The target was an FMN-binding flavin reductase domain protein from Thermotogae.

Target sequence: MDYEAMFKITYGMYVVTSETNGKKNGQIANVVFQVVAEPPTIAICINKQNLTHDFIQKSKVFGVSVLSQDTPLKLIGHFGFKSGRELDKFNDINHKIGVTGVPLLEDHCVANLEAKVVNAVDVGTHVVGYVKKVL

Starting nanobody, numbered sequentially along its chain: EVQLVESGGGLVQAGGSLRLFCAASGFPLEHYRHAWLRQAPGKRREWVALILSGGFRRYADSVKDRFTISRDNAKNTVSLQMNSLKPEDTAIYFCARYSDKLSLLWGQGTQVTVSS

Computed backbone of the complex, before any changes:
Amino acid sequence: MDYEAMFKITYGMYVVTSETNGKKNGQIANVVFQVVAEPPTIAICINKQNLTHDFIQKSKVFGVSVLSQDTPLKLIGHFGFKSGRELDKFNDINHKIGVTGVPLLEDHCVANLEAKVVNAVDVGTHVVGYVKKVL
Amino acid sequence: EVQLVESGGGLVQAGGSLRLFCAASGFPLEHYRHAWLRQAPGKRREWVALILSGGFRRYADSVKDRFTISRDNAKNTVSLQMNSLKPEDTAIYFCARYSDKLSLLWGQGTQVTVSS
């Protein structure tokens, strides 16, 4: 297999969030894409070991903050290299709470989405969910 | 034993290049996120470069286009190619590994000194 071809796949940069029982978490994700336009449906790919996966599995809702191109490396490190098992990642982060209860970033993002899980596919280390946009 | 060991630091003149290496032992590095950070004397530790899922890379603005982070899964190493070095790049450079379920793992660091 030519692994260099896999590096040619383009990805975005996102913070995927969820909430359960009043607790919030979020993580960096690179795999978010639109599946169908009607009804509006996106897929995300989340590692099964991550706390955000556990939150989404329980609450069946998640948020996606689409990060801007100029997002500071410190913010990416915060959501990508710290665990919500050890700290409240939103304590010093400007955010709002969506209608689903999920946190959505207010800084360094160009869009926010809220979604409800309608299907989840276990692909080994990760779960791929097909979801409907919620407003 | 699970550890990260940095190497390749040293003294170099401004405009020069160095390649740092981070050797991982006790775990396959391909399943984790990795970063290079640095700490200059009297300053807080700062992010330099990240390598994320699928090999996706990000850099601090101060090193963009001069530094390149790479991962070699066969050798179980992460490296940092540093070109066009400036005196302000002088620091101890640290390699880090992350997963959500495990503690953040650090190496001991390697000193880079850039003289004018």
């Amino acid at each position: 297999m030519d692994y260099e071809a896999m590096f040619k796949i383009t990805y975005g940069m996102y913070v995927v969030t969820s909430e359960t029982n009043g607790k919030k978490n979020g993580q960096i994700a690179n795999v978010v894409f639109q599946v169908v336009a009607e009804p509006p449906t996106i897929a995300i790919c989340i590692n099964k070991q991550n706390l955000t996966h556990d939150f989404i599995q329980k609450s069946k809702v998640f948020g996606v903050s689409v990060l801007s191109q100029d997002t500071p490396l410190k913010l990416i490190g915060h959501f990508g290299f710290k665990s919500g098992r050890e700290l409240d990642k939103f304590n010093d982060i400007n955010h709002k709470i969506g209608v689903t209860g999920v946190p959505l970033l207010e800084d360094h993002c160009v869009a926010n989405l809220e979604a409800k899980v309608v299907n989840a596919v276990d692909v080994g280390t990760h779960v791929v969910g097909y979801v409907k946009k919620v407003l | 034993e699970v550890q990260l060991v940095e190497s390749g630091g040293g003294l170099v003149q401004a405009g020069g290049s160095l390649r740092l290496f981070c050797a991982a032992s006790g775990f396959p590095l391909e399943h984790y996120r990795h970063a290079w950070l640095r700490q200059a004397p009297g300053k807080r530790r700062e992010w330099v470069a990240l390598i994320l899922s699928g090999g996706f890379r990000r850099y601090a603005d101060s090193v963009k286009d001069r530094f390149t982070i790479s991962r070699d899964n066969a050798k179980n190493t992460v490296s940092l190619q540093m070109n066009s070095l400036k005196p302000e790049d002088t620091a101890i450079y640290f390699c880090a590994r992350y997963s959500d379920k495990l503690s953040l793992l650090w190496g001991q660091g390697t000193q880079v000194t850039v003289s004018s």

All structures and binding outcomes described here were computed, and none was measured in an experiment.

## Round 1: L52F

Binder L52, in CDR2, lay against target M13 and F81. The sequence containing L52F was predicted to bind more tightly and became the incumbent. Phenylalanine kept those contacts and reached target I28 and I76, probably filling a hydrophobic hollow more completely. Binder Y98 lost its hydrogen bond to the backbone of target S83.

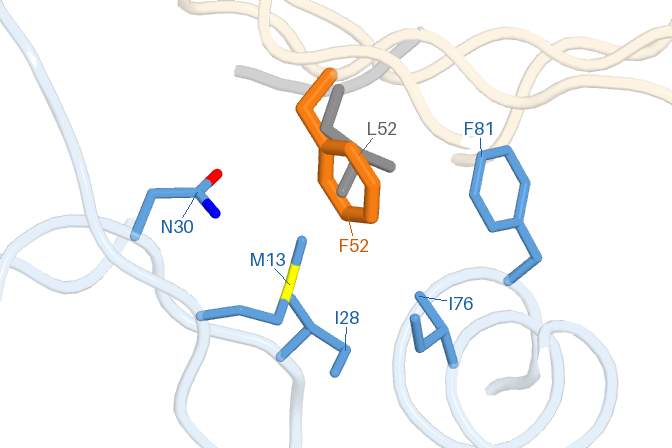
L52F beside target M13, I28, I76 and F81, with the old side chain gray, the new one orange and target residues blue. The close-ups each come from a single predicted structure, whose polar contacts are dashed; the text goes by what most predictions agree on, which may be fewer bonds.

## Round 2: R33H

Binder R33, in CDR1, hydrogen-bonded to the backbones of target I28 and G80 and touched F81. According to the prediction, R33H made the binder far worse at holding the target. No reliable complex emerged. The rigid ring may have fitted poorly here, so the loss of arginine's hydrogen bonds need not have been the cause.

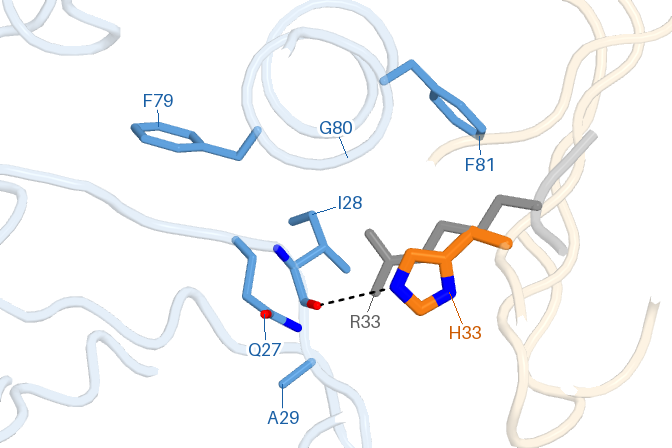
R33H near target I28, G80 and F81.

## Round 3: F52Y

F52Y added a hydroxyl to the binder ring nestled among target M13, I28, I76 and F81. In this variant, predicted recognition of the target was much poorer, and the binder could not be placed with confidence. The hydroxyl probably crowded the hollow or was buried without a polar partner.

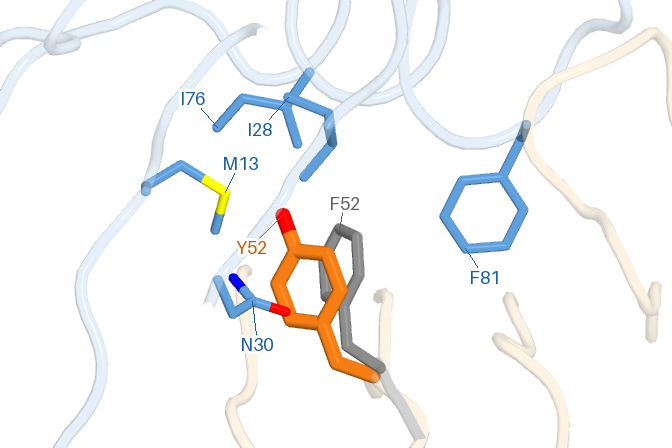
F52Y laid onto the earlier design's pose, with target M13, I28, I76 and F81.

## Round 4: Y98K+L104M

In CDR3, binder Y98 lay along target G80 to S83 and hydrogen-bonded to the K82 backbone, while L104 grazed F81. The Y98K+L104M change seemed to help predicted binding and was carried forward.

K98 hydrogen-bonded to target N50, and both new side chains contacted F81. Binder S99 gained hydrogen bonds to the F81 backbone and W47 reached target K74, although F52 lost F81 and D100 lost N50 and L51. Flexible methionine may have settled better against the target's ring, but neither substitution was tested alone.

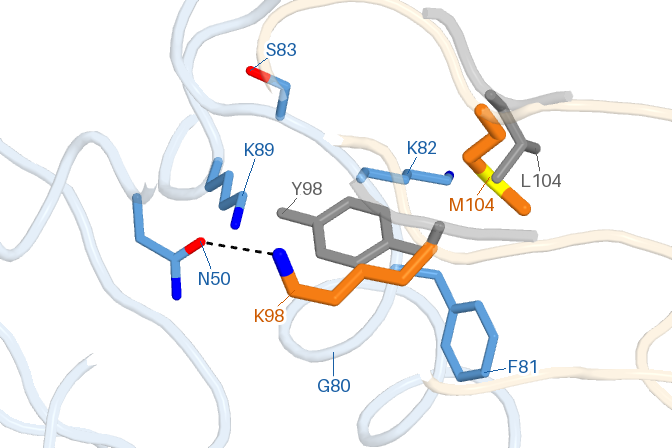
Y98K+L104M with target N50, G80, F81, K82 and S83.

## Round 5: A96T+L102V

Binder A96 had only marginal contact with target F81, and L102 rested against R85 and E86. Computationally, the binder carrying A96T+L102V bound very unfavorably compared with the incumbent. It had no dependable placement. Both new residues branch close to the backbone and may have distorted CDR3.

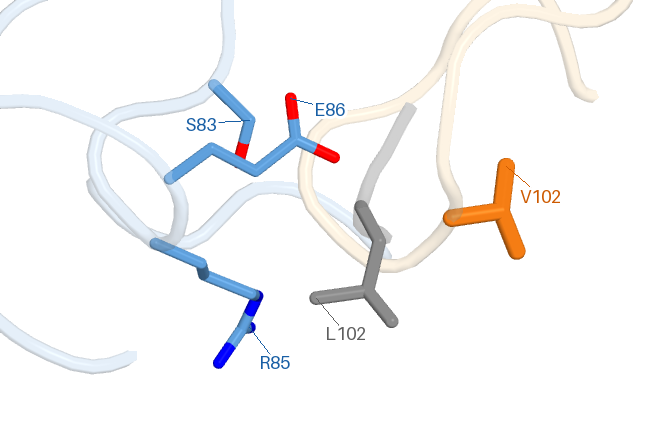
L102V near target S83, R85 and E86.

## Round 6: R58Y+A96D

Binder R58, in CDR2, lay across target M13 and I76, and A96 sat at the fringe of F81. The sequence containing R58Y+A96D was predicted to bind far more loosely. With no credible complex, the cause remained uncertain, although a charge near F81 could be costly. Both enlargements of A96 had now accompanied large losses, always with another substitution.

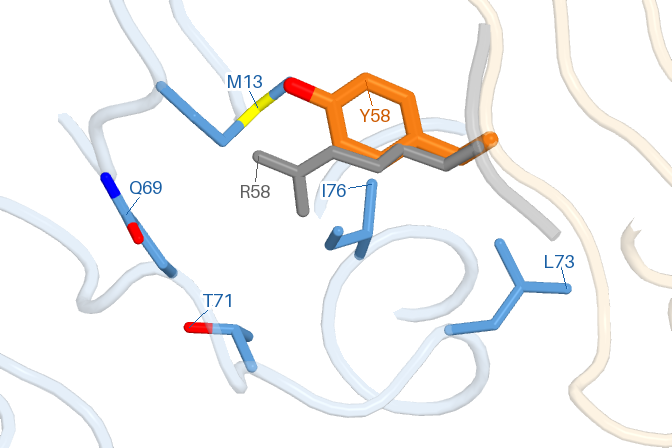
R58Y near target M13, L73 and I76.

## Round 7: R33D+G54S+F56I+S103G

Binder R33 bonded to the backbones of target I28 and G80, G54 brushed F7, F56 touched M13, and S103 hydrogen-bonded to E86. According to the prediction, R33D+G54S+F56I+S103G made the binder better at holding the target, and all four were retained.

S54 and I56 both met target Y11 and N30, with S54 hydrogen-bonding to N30. D33 kept only the F81 contact, G103 kept a backbone bond to E86, and F52 regained F81. The new CDR2 contacts may have outweighed the hydrogen bonds lost at binder positions 33, 98, 99, 101 and 103. Arginine at 33 was evidently dispensable in this combination.

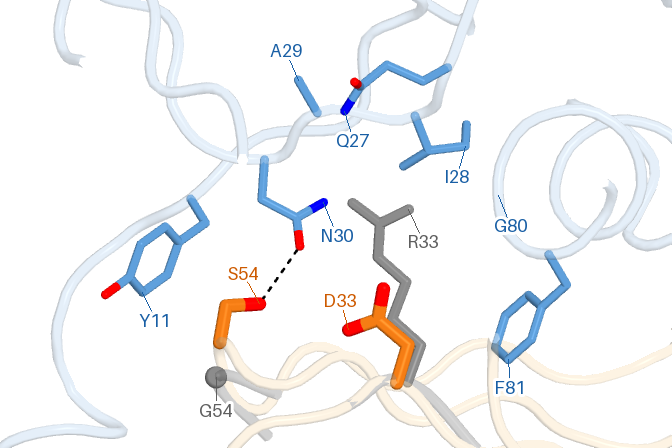
R33D and G54S with target Y11, I28, N30, G80 and F81.

## Round 8: D33M+L50E+G55S+D100Y

Binder D33 touched target F81, L50 sat among L73, I76 and F81, G55 skimmed F7, and D100 met Q49. In the D33M+L50E+G55S+D100Y variant, predicted recognition was much poorer. No convincing arrangement was found. Placing glutamate in the hydrophobic surroundings of position 50 was a plausible cause, though the other substitutions could have contributed.

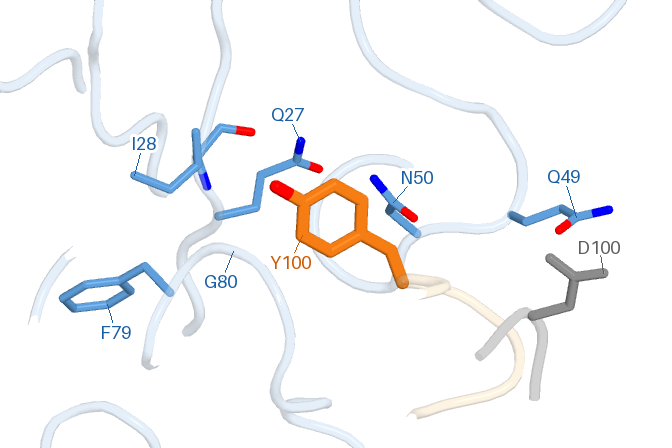
D100Y laid onto the earlier design's pose, near target Q49 and N50.

## Round 9: F52V+K98L

Binder F52 contacted target M13, I28, N30, I76 and F81, while K98 lay against G80 and F81. The F52V+K98L change seemed to hurt predicted binding severely, leaving the binder's position unresolved. Valine probably underfilled the hollow, consistent with the advantage of phenylalanine over leucine. Leucine at 98 also offered no polar group to the neighboring target backbone.

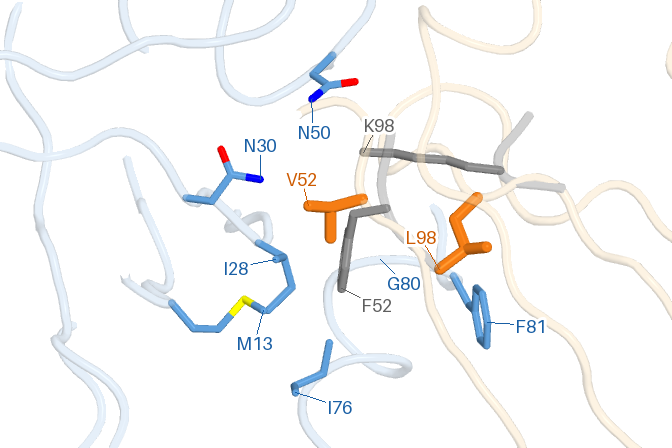
F52V+K98L with target M13, I28, I76, G80 and F81.

## Round 10: D33K+L50Y+S54F+D100E

Binder D33 and L50 shared target F81, with L50 also touching L73 and I76; S54 met Y11 and N30, and D100 met Q49. Computationally, the binder carrying D33K+L50Y+S54F+D100E bound very unfavorably compared with the incumbent.

Yet K33 hydrogen-bonded to the backbone of target G80, Y50 bonded to those of L73 and G77, and E100 reached N50. F54 exchanged N30 and its hydrogen bond for V31, and binder W47 lost G77. The larger side chains may have strained the fit, but the contacts did not explain so large a decline.

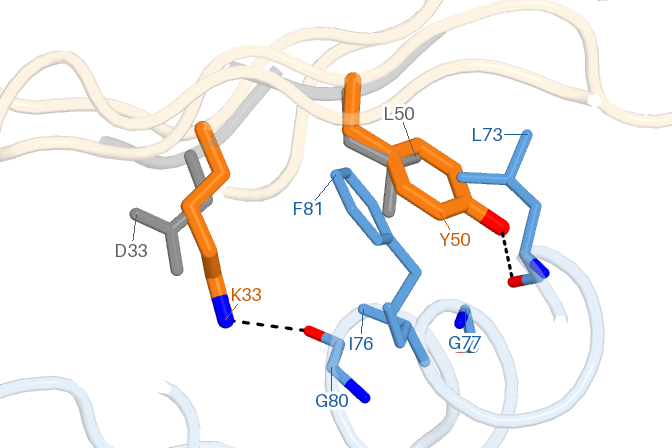
L50Y and D33K with target L73, I76, G77, G80 and F81.

## Round 11: H31D+S99G

Neither binder H31, in CDR1, nor S99, in CDR3, contacted the target persistently. The sequence containing H31D+S99G was predicted to bind with essentially unchanged tightness, so the incumbent stayed. D31 remained unengaged, while G99, K98 and D100 gained hydrogen bonds involving backbone atoms with target F81, G80 and S83, respectively. Glycine's added flexibility may have offset their benefit.

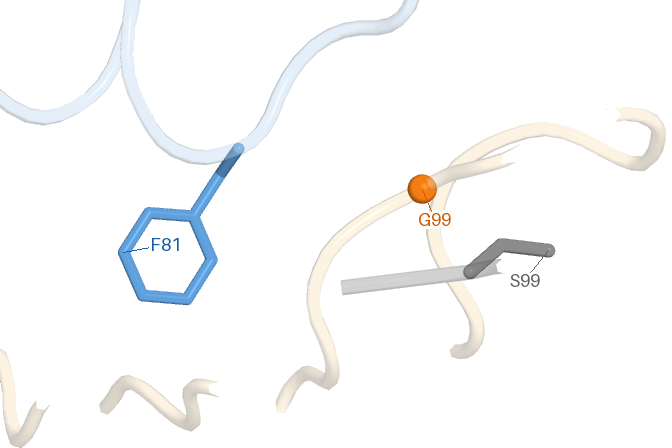
S99G beside target F81.

## Round 12: D33Q+L50R+G55S+I56N

Binder D33 bordered target F81, L50 contacted L73, I76 and F81, G55 lay just within reach of F7, and I56 rested on Y11 and N30. According to the prediction, D33Q+L50R+G55S+I56N made the binder far worse at holding the target. No trustworthy complex formed. As in round 8, a charge at position 50 was suspect, although both variants also replaced D33 and contained G55S.

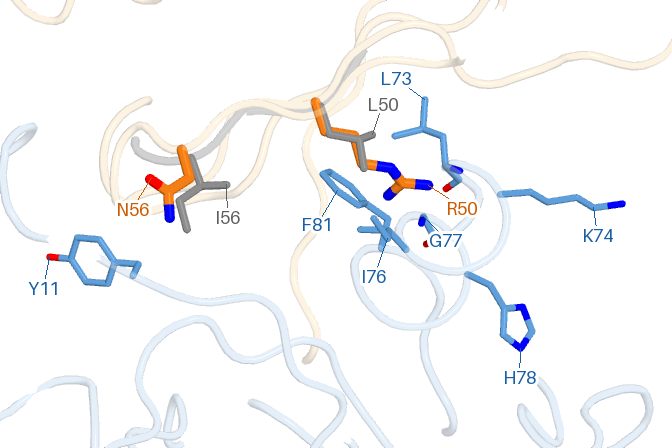
L50R and I56N laid onto the earlier design's pose, with target Y11, L73, I76 and F81.

## Round 13: R97L

Binder R97, in CDR3, made only glancing contact with target F81. In the R97L variant, predicted recognition was poorer. Leucine touched F81 just as lightly, so the contacts offered no explanation. Arginine may have supported the loop's shape.

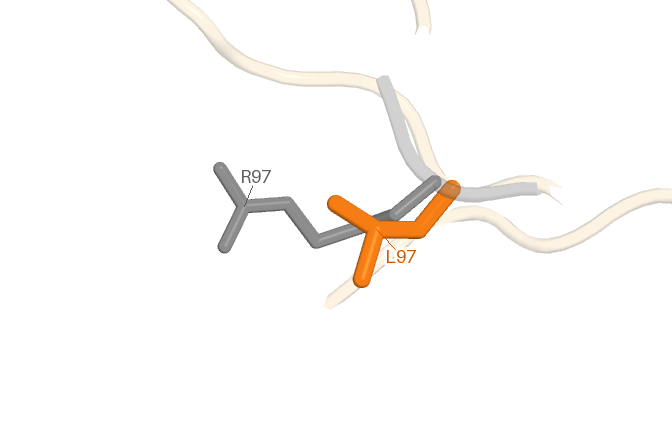
R97L, with no target residue close enough to be drawn.

## Round 14: S54L+K98Y

Binder S54 touched target Y11 and hydrogen-bonded to N30, while K98 contacted G80 and F81. The S54L+K98Y change seemed to help predicted binding, and this variant became the incumbent.

L54 gave up N30 but kept Y11, whose ring suits a nonpolar neighbor. The restored Y98 added contact with target K82 and hydrogen bonds to the K82 and S83 backbones. Binder D100 regained N50 and hydrogen bonds to L51 and S83. Tyrosine may have helped organize CDR3, but its effect could not be separated from that of L54, and its earlier removal had also accompanied a gain.

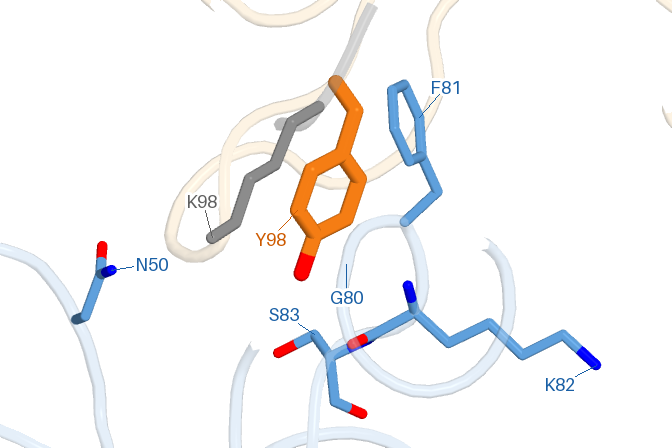
K98Y with target G80, F81, K82 and S83.

## Round 15: D100N

Binder D100 touched target N50, hydrogen-bonded to S83 and the L51 backbone, and formed a salt bridge with R85. Computationally, the binder carrying D100N bound very unfavorably compared with the incumbent. Asparagine touched Q49 and hydrogen-bonded to N50 but lost the bonds to L51, S83 and R85, while binder Y98 lost G80. Since the two side chains are similar in size, the negative charge probably anchored this network.

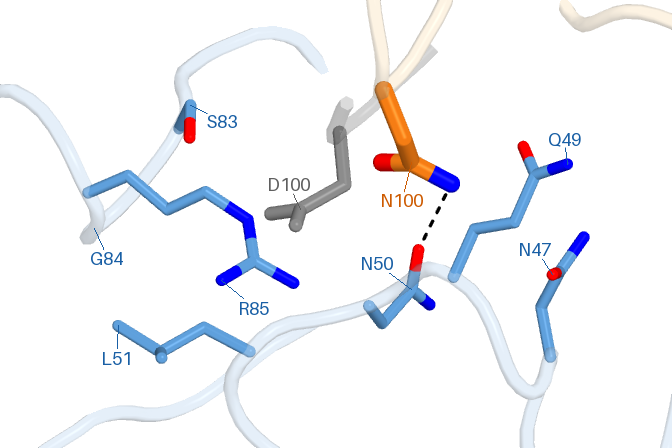
D100N with target Q49, N50, L51, S83 and R85.

## Round 16: L50G+R58K

Binder L50 lay against target L73, I76 and F81, and R58 against M13 and I76. The sequence containing L50G+R58K was predicted to bind far more loosely. K58 preserved arginine's contacts, whereas G50 made no lasting contact. An empty space against the hydrophobic patch was therefore the likelier cause.

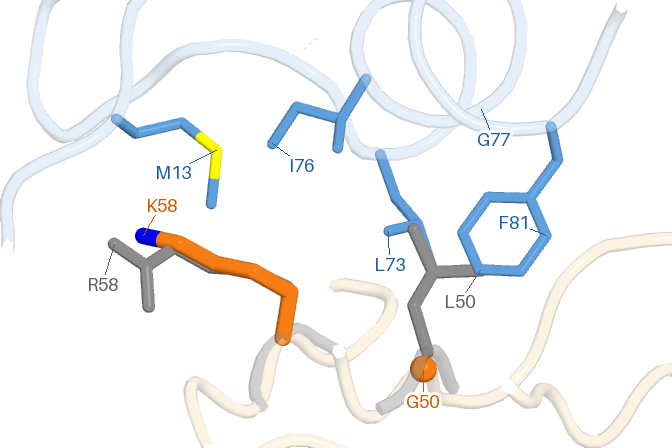
L50G+R58K with target M13, L73, I76 and F81.

## The final design

The best design came from round 14 and was predicted to bind far better than the starting nanobody. It carried R33D+L52F+G54L+F56I+S103G+L104M, and its interface was modelled with confidence.

Final sequence: EVQLVESGGGLVQAGGSLRLFCAASGFPLEHYDHAWLRQAPGKRREWVALIFSLGIRRYADSVKDRFTISRDNAKNTVSLQMNSLKPEDTAIYFCARYSDKLGMLWGQGTQVTVSS

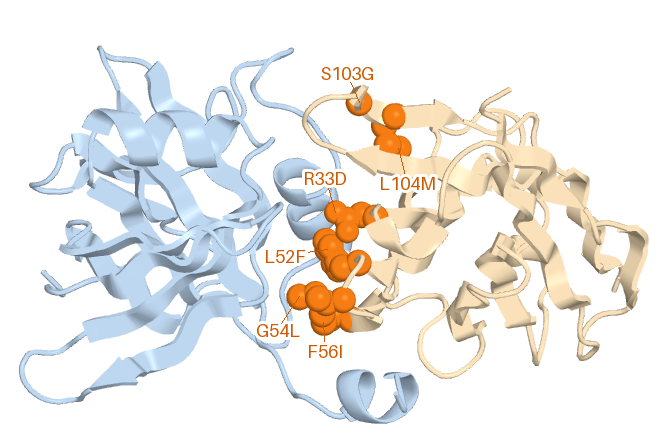
The whole final complex, with the target pale blue, the binder pale orange and side chains differing from the start as orange spheres.

The predictions favored a binder that enclosed target F81 and covered the adjoining M13, I28, L73 and I76. Binder D33, A35, framework W47, L50, F52, Y98 and M104 surrounded F81, while R58 covered M13 and I76. Position 52 gave the clearest evidence, preferring phenylalanine to both leucine and tyrosine. Position 50 appeared to need a medium-sized hydrophobic residue, although it was never changed alone. At one edge, aliphatic L54 and I56 suited target Y11. At the other, Y98 bonded to the target backbone, and D100 supplied a carboxylate for S83 and R85.

The predictions argued most directly against a hydroxyl on the ring at binder position 52, a neutral amide at 100, histidine at 33 and, less strongly, leucine at 97. Combined substitutions also cautioned against charge, tyrosine or glycine at 50, valine at 52, and enlargement of A96. Additional hydrogen bonds did not reliably improve predicted binding, which appeared to depend more on close hydrophobic fit and a well-placed negative charge.